# Reading a minibinder's interface with a DUF1203 protein

The starting design is a 68-residue minibinder that lays its second helix across the target, a DUF1203 domain-containing protein from Pseudomonadota. All structures and outcomes here are computed, so experiments could tell a different story.

Target sequence: MSFQISALEGRQFAPLFRMPKDELAGHLATRCTATTKPGFPCRVSLVDAEVGDQLVLLNYMHQGIASPYRASHAIYIRQGVEQARPAVNEVPELFRFRILSSRAFDADGIMVTADLCDGKELEILLERQLGLARVAYIHIHYAKFGCYAARADRV

Starting binder: GVRVHVTSSKNLHRRVMRQLRENPDETVFFIITNKHILNVGEVESILRSRGYKIKSDFTDKEYTIIVD

Predicted structure:
Amino acid sequence: MSFQISALEGRQFAPLFRMPKDELAGHLATRCTATTKPGFPCRVSLVDAEVGDQLVLLNYMHQGIASPYRASHAIYIRQGVEQARPAVNEVPELFRFRILSSRAFDADGIMVTADLCDGKELEILLERQLGLARVAYIHIHYAKFGCYAARADRV
Amino acid sequence: GVRVHVTSSKNLHRRVMRQLRENPDETVFFIITNKHILNVGEVESILRSRGYKIKSDFTDKEYTIIVD
Repeated sequence: MSFQISALEGRQFAPLFRMPKDELAGHLATRCTATTKPGFPCRVSLVDAEVGDQLVLLNYMHQGIASPYRASHAIYIRQGVEQARPAVNEVPELFRFRILSSRAFDADGIMVTADLCDGKELEILLERQLGLARVAYIHIHYAKFGCYAARADRV
Repeated sequence: GVRVHVTSSKNLHRRVMRQLRENPDETVFFIITNKHILNVGEVESILRSRGYKIKSDFTDKEYTIIVD
């Protein structure tokens, strides 16, 4: 089953980089600087930040549908990066050296199945989950902190 | 088209779906200003979870999610 991984569109976050610190906190967000690589994976570029890069860490509602699985997580956004556009069946390199939680949902936002994998095996897991007729979409999370990473769809 | 200004998360899933249900043959625009920026992801995730194709448009002051 062919899949495509989607990054977040970065233009929605541009105003956060222009806000004074007190206003930023009101949006459940804070500024930080990357201190290691890997360690600060951006959800727009799907590339880890370079040491010294400026980021915003914010609480992001990645699953806004009215279901028991409505959810938000903290995510990193690098300033001034282009949205990653993975090709069909392409897995971004940053996933390949992490443990991932792949969560498959139906159209009502109910989790149909989930599994953990080594990121080097993500392709196989995505193909399997998207092969299930009930699965409408997948959310990929980093297993250690549990934070949302990206979305995958059948194509 | 129908223009919908999004200013809170309150019952947002229900409100989004109502607008689409009540306007089945029209383009619906969900308009979010910078002070409500967290509602962008929420609206997009609702629409994408339900299988809608969306487009976005943006200015210095607002982000618009477009459903045809």

The binder's second helix runs from the target's Gln12, Pro15 and His27, past Met61, to a loop containing Gly64, Ile65 and Ala66. The binder's first helix also reaches that loop, while its strands meet the target's Arg11.

Each design makes one replacement in the incumbent, meaning the best binder so far. Replacements always refer to binder positions.

## 1. R50G

I'm curious: does R50G, in the second helix, give a firmer predicted hold than the incumbent has?

Prediction: No, a looser one.

The binder's Arg50 lies against the target's Ile65, hydrogen-bonds to the backbone of Ala107 and forms a salt bridge with Asp108. Glycine keeps none of this and is also a poor helix former. Either could contribute to the loss.

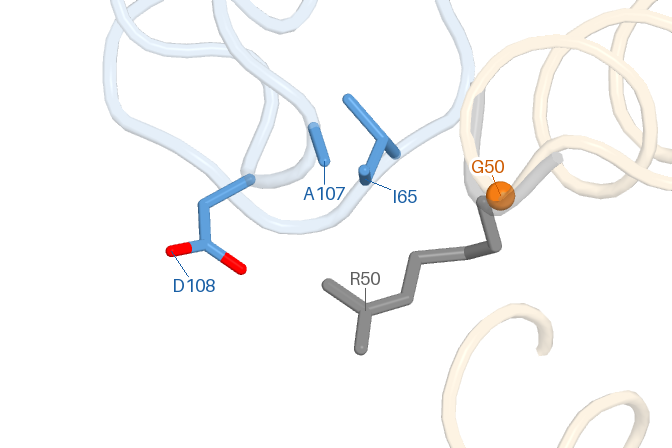
R50G near the target's Ile65, Ala107 and Asp108, with the old side chain gray, the new one orange and target residues blue. Dashes in these pictures mark polar contacts in a single prediction; only those that persist from model to model count as bonds in the text.

## 2. L38M

Does L38M, early in the second helix, favor or disfavor binding in the model?

Prediction: Neither, it seems.

Methionine rests on the target's His27 just as leucine does, suggesting that either nonpolar side chain serves. The neighboring binder residue Ile37 loses touch with the target's Gln12 and His27 at no evident net cost. Leu38 stays.

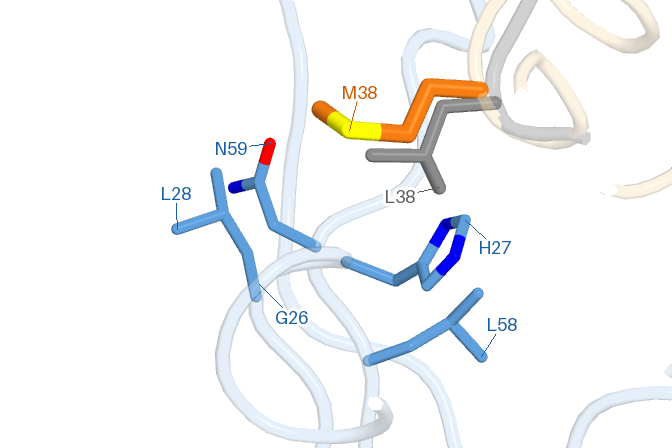
L38M beside the target's Gly26, His27, Leu28, Leu58 and Asn59.

## 3. G41A

Does G41A, midway along the second helix, leave modelled binding intact?

Prediction: No, it impairs binding severely.

The binder's Gly41 just grazes the target's Gln12, Tyr60 and Met61. With alanine, the binder cannot be placed reliably. Alanine usually suits helices, so the likely problem is space: this helix may sit too close to the target to admit even a methyl group.

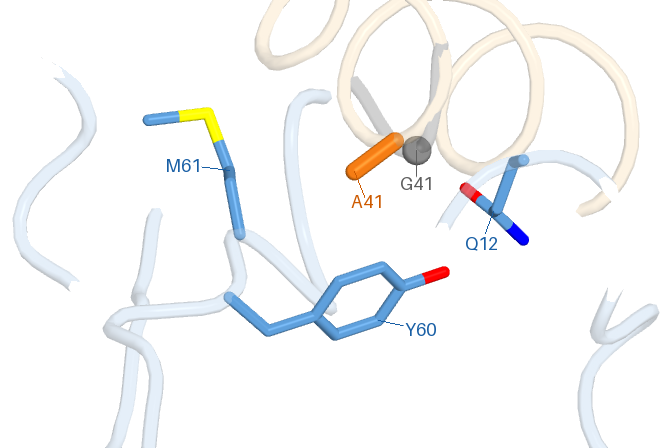
G41A with the target's Gln12, Tyr60 and Met61.

## 4. R50E

Would R50E, a charge reversal in the second helix, be expected to grip the target more firmly?

Prediction: No, far less firmly.

Glutamate only brushes the target's Ile65 and loses arginine's bonds to Ala107 and Asp108. The binder's Ile37 also leaves the target's Gln12. This setback exceeds glycine's, plausibly because a negative charge near Asp108 adds repulsion to the lost attraction.

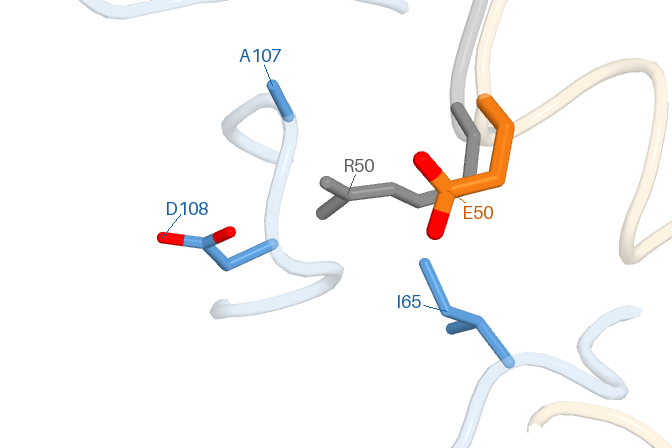
R50E near the target's Ile65, Ala107 and Asp108.

## 5. E42D

Is E42D, in the second helix, predicted to help binding or hinder it?

Prediction: It hinders binding greatly.

The binder's Glu42 leans on the target's Met61 and forms a salt bridge with Arg70. The aspartate variant has no trustworthy placement. It keeps the charge but is one carbon shorter, so reach probably matters here, though aspartate's weaker preference for helices may contribute.

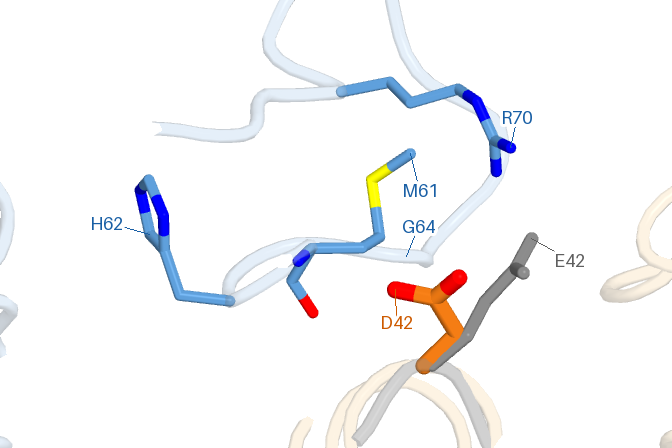
E42D, laid onto the earlier design's pose, with the target's Met61, His62, Gly64 and Arg70.

## 6. H13I

Does predicted binding survive H13I, in the first helix?

Prediction: No, it suffers badly.

The binder's His13 nestles against the target's Ile65 and Ala66 and hydrogen-bonds to the Ala66 backbone. With isoleucine, the binding arrangement becomes uncertain. Its branched, nonpolar side chain cannot make that bond and may fit poorly where a flat ring sat.

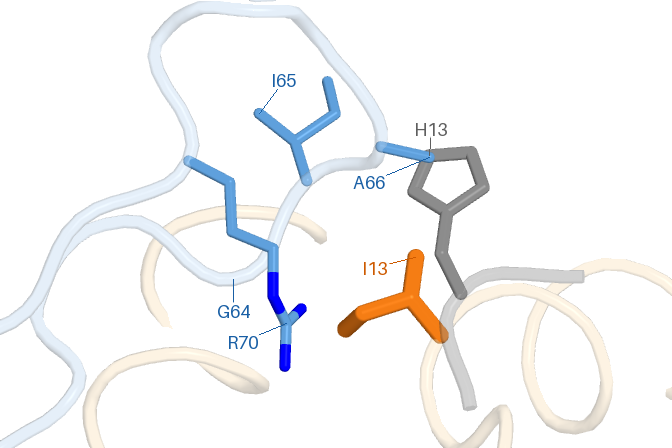
H13I, overlaid on the earlier design's pose, near the target's Gly64, Ile65, Ala66 and Arg70.

## 7. Y63W

I wonder whether Y63W, in the fourth strand, tightens the modelled hold on the target.

Prediction: No, it loosens it.

The binder's Tyr63 contacts the target's Arg11 and Gln12. Tryptophan keeps both and adds Pro15, so the contacts do not explain the decline. The larger ring may sit awkwardly; touching more of the target is no guarantee of improvement.

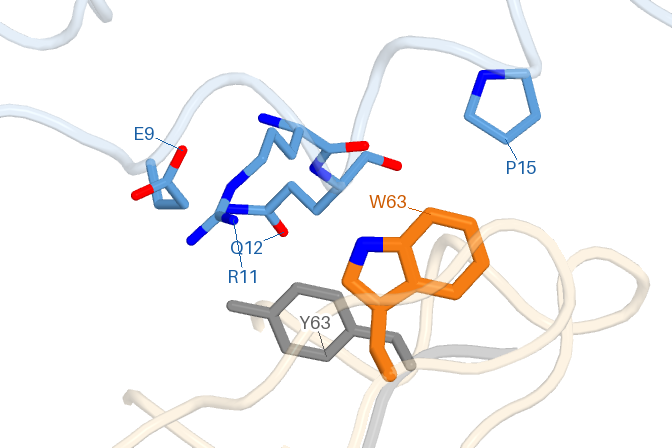
Y63W beside the target's Glu9, Arg11, Gln12 and Pro15.

## 8. F58A

Does F58A, in the third strand, work for or against computed binding?

Prediction: For it, and this design becomes the incumbent.

Alanine still touches the target's Arg11, as phenylalanine did, while the binder's Ile37 loses contact with the target's Gln12. That loss has also accompanied neutral and poorer outcomes, so it explains little. Perhaps removing the ring gives Arg11 room to settle against the strand.

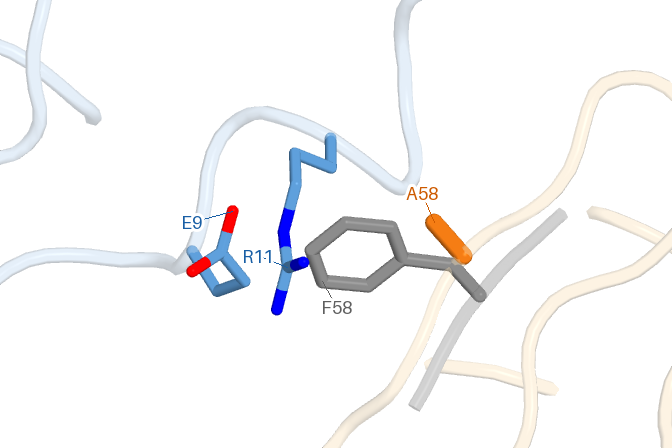
F58A near the target's Glu9 and Arg11.

## 9. H5D

Does H5D, in the first strand, preserve predicted binding?

Prediction: Yes, essentially untouched.

Neither histidine nor aspartate makes lasting contact with the target, which probably explains why the added negative charge matters little. The incumbent keeps His5.

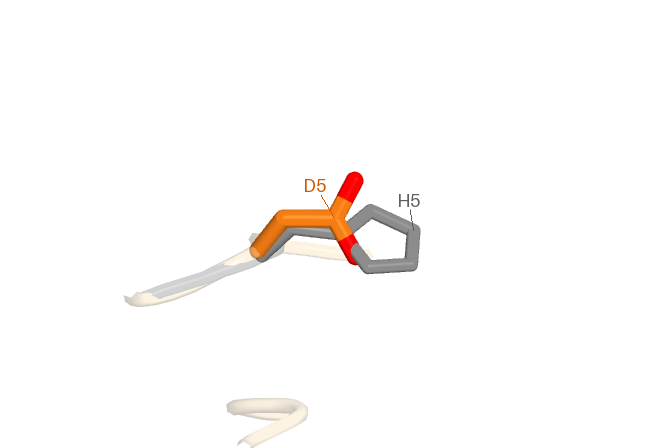
H5D, with no target residue close enough to draw.

## 10. N34F

Does N34F, in the loop before the second helix, secure the target more firmly in the model?

Prediction: No, much less firmly.

The binder's Asn34 sits against the target's Pro15. Aromatic rings often pair well with proline, yet this variant finds no dependable position on the target. Phenylalanine may be too bulky, or the loop may need asparagine to hold its shape.

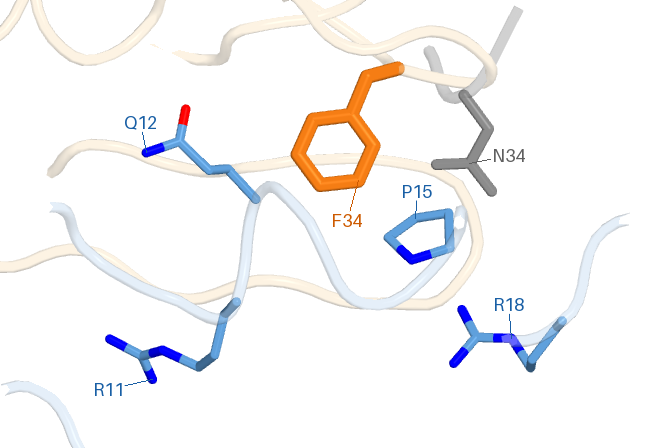
N34F among the target's Arg11, Gln12, Pro15 and Arg18.

## 11. V16L

Should we expect V16L, in the first helix, to favor binding or disfavor it?

Prediction: Apparently neither.

Valine and leucine both stay clear of the target. The binder seems to accommodate the extra carbon without benefit, and Val16 remains.

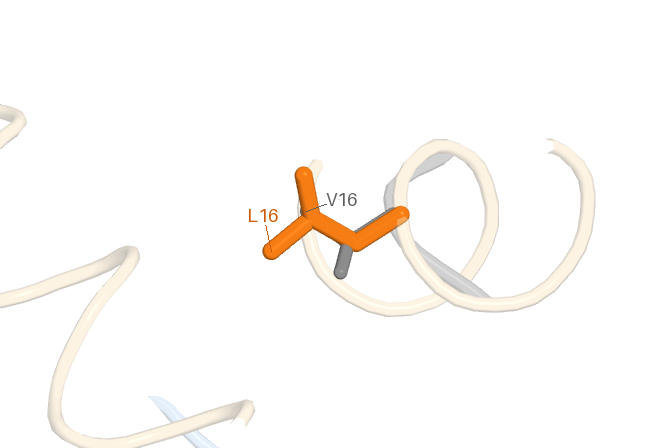
V16L, with no target residue near enough to show.

## 12. E44D

Does modelled binding hold up under E44D, in the second helix?

Prediction: Yes, and it improves. The new incumbent carries F58A/E44D.

The binder's Glu44 skims the target's Gln12 and Tyr60, whereas the shorter aspartate makes no persistent contact. The binder's Arg48 also gives up a hydrogen bond to the target's Ser6, and its side chain no longer presses close to the similarly charged Arg151. Relief of that repulsion may explain the gain. Compare position 42, where the same shortening affects a salt bridge rather than a marginal contact.

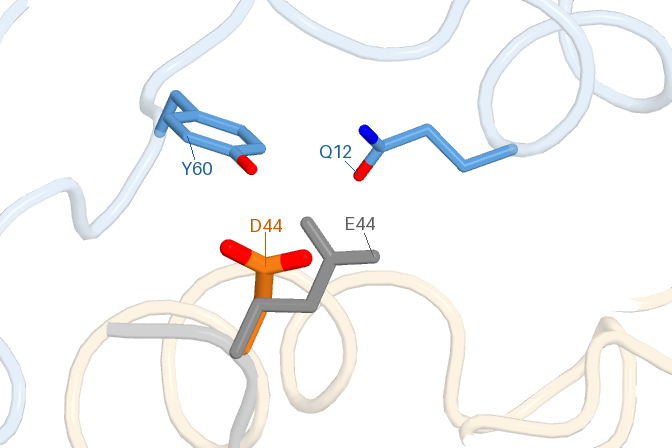
E44D near the target's Gln12 and Tyr60.

## 13. N39L

I'd like your view: does N39L, in the second helix, make the predicted grip firmer?

Prediction: Yes, firmer. The incumbent now carries F58A/E44D/N39L.

Neither residue steadily engages the target, so contacts offer no explanation. Leucine favors helices more than asparagine does and may stabilize the segment that presents the binder's Leu38, Val40 and Glu42.

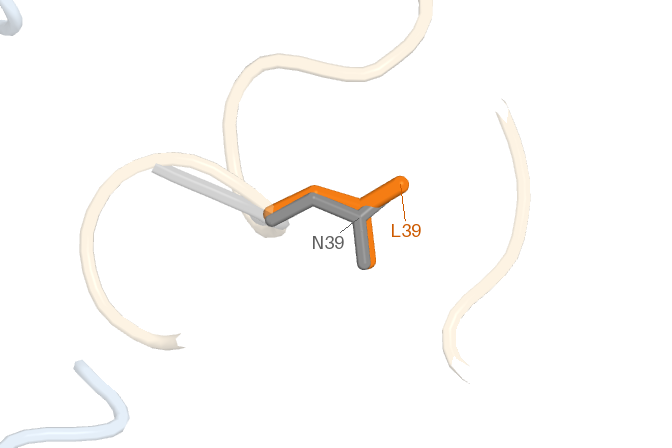
N39L, with no target residue within drawing range.

## 14. I46R

Does I46R, in the second helix, aid or hamper computed binding?

Prediction: It hampers it, so Ile46 stays.

Isoleucine lies against the target's Gly64. Arginine reaches both Gly64 and Ile65, but the binder's His13 loses its contact with the target's Ile65 and its hydrogen bond to Ala66. The long, charged side chain may crowd the histidine, which fits the sensitivity seen with H13I.

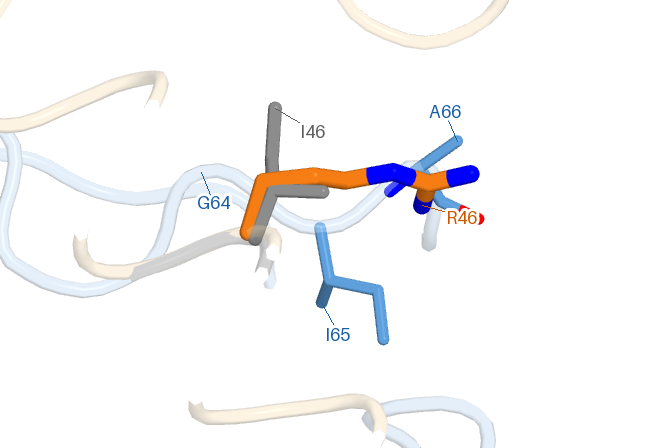
I46R beside the target's Gly64, Ile65 and Ala66.

## 15. V28I

Is binding expected to remain intact with V28I, in the second strand?

Prediction: Yes, about as it was.

Both side chains are branched, nonpolar and well suited to strands, and neither holds a contact with the target. Val28 is retained.

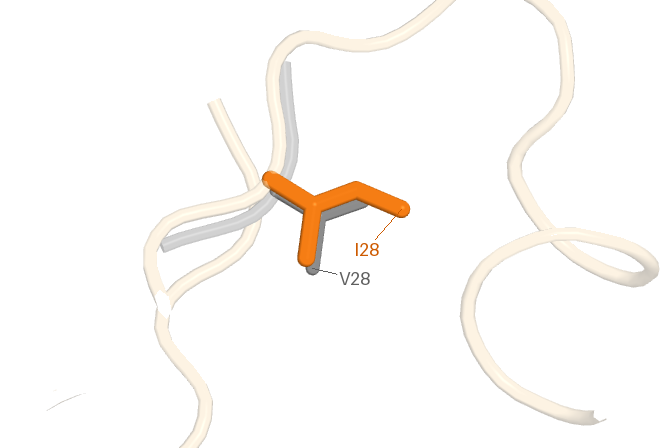
V28I, with no target residue close enough to appear.

## 16. G1P

Does G1P, at the binder's amino terminus, strengthen its modelled hold?

Prediction: No, the hold is about as firm.

Neither glycine nor proline has a lasting contact with the target, so stiffening this end probably leaves the interface alone. Gly1 stays.

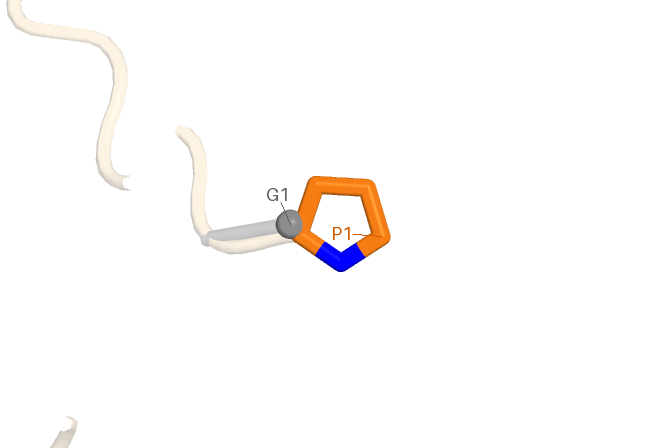
G1P, with no target residue nearby to draw.

## The resulting binder

The best design carries N39L/E44D/F58A. Its predicted binding is far better than the starting design's, and its interface is modelled with confidence.

Final sequence: GVRVHVTSSKNLHRRVMRQLRENPDETVFFIITNKHILLVGEVDSILRSRGYKIKSDATDKEYTIIVD

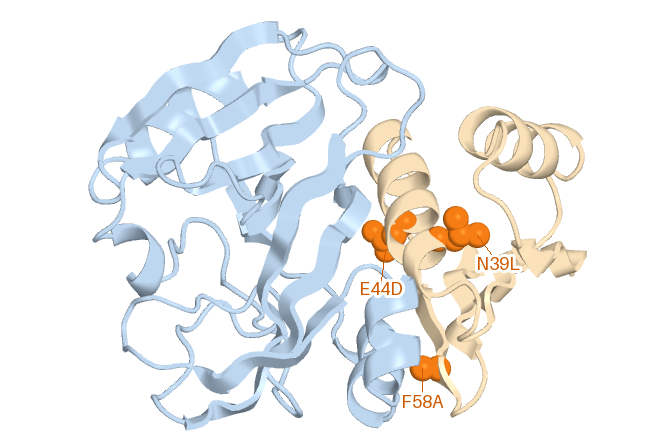
The whole final complex, with the target pale blue, the binder pale orange and side chains that differ from the start as orange spheres.

Compared with the start, the binder's Ser56 now hydrogen-bonds to the target's Arg11, the backbone of its Asp60 bonds to Arg18, and its Leu38 also reaches Leu28. These additions cannot be assigned to any single replacement.

## What this target wants

The predictions favor a close-fitting helix with well-placed charges: binder Gly41 where space appears tight, Glu42 long enough to reach the target's Arg70, and positive Arg50 facing Asp108. At the target's Gly64–Ala66 loop, they favor the binder's hydrogen-bonding His13 alongside nonpolar Ile46. The binder's Ser45 and Ser49 also hydrogen-bond to the target's Gly64 and Tyr137, respectively, though neither serine was varied.

Near the target's Arg11, Gln12 and Pro15, the predictions favor restraint in size: alanine at binder position 58, asparagine at 34 and tyrosine at 63. Leucine or methionine suits position 38 against the target's His27, while Leu39 and Asp44 appear to help indirectly. They argue against added bulk at 34, 41 or 63, a shorter acid at 42, glycine or negative charge at 50, and changes that cost His13 its bond to the target's backbone.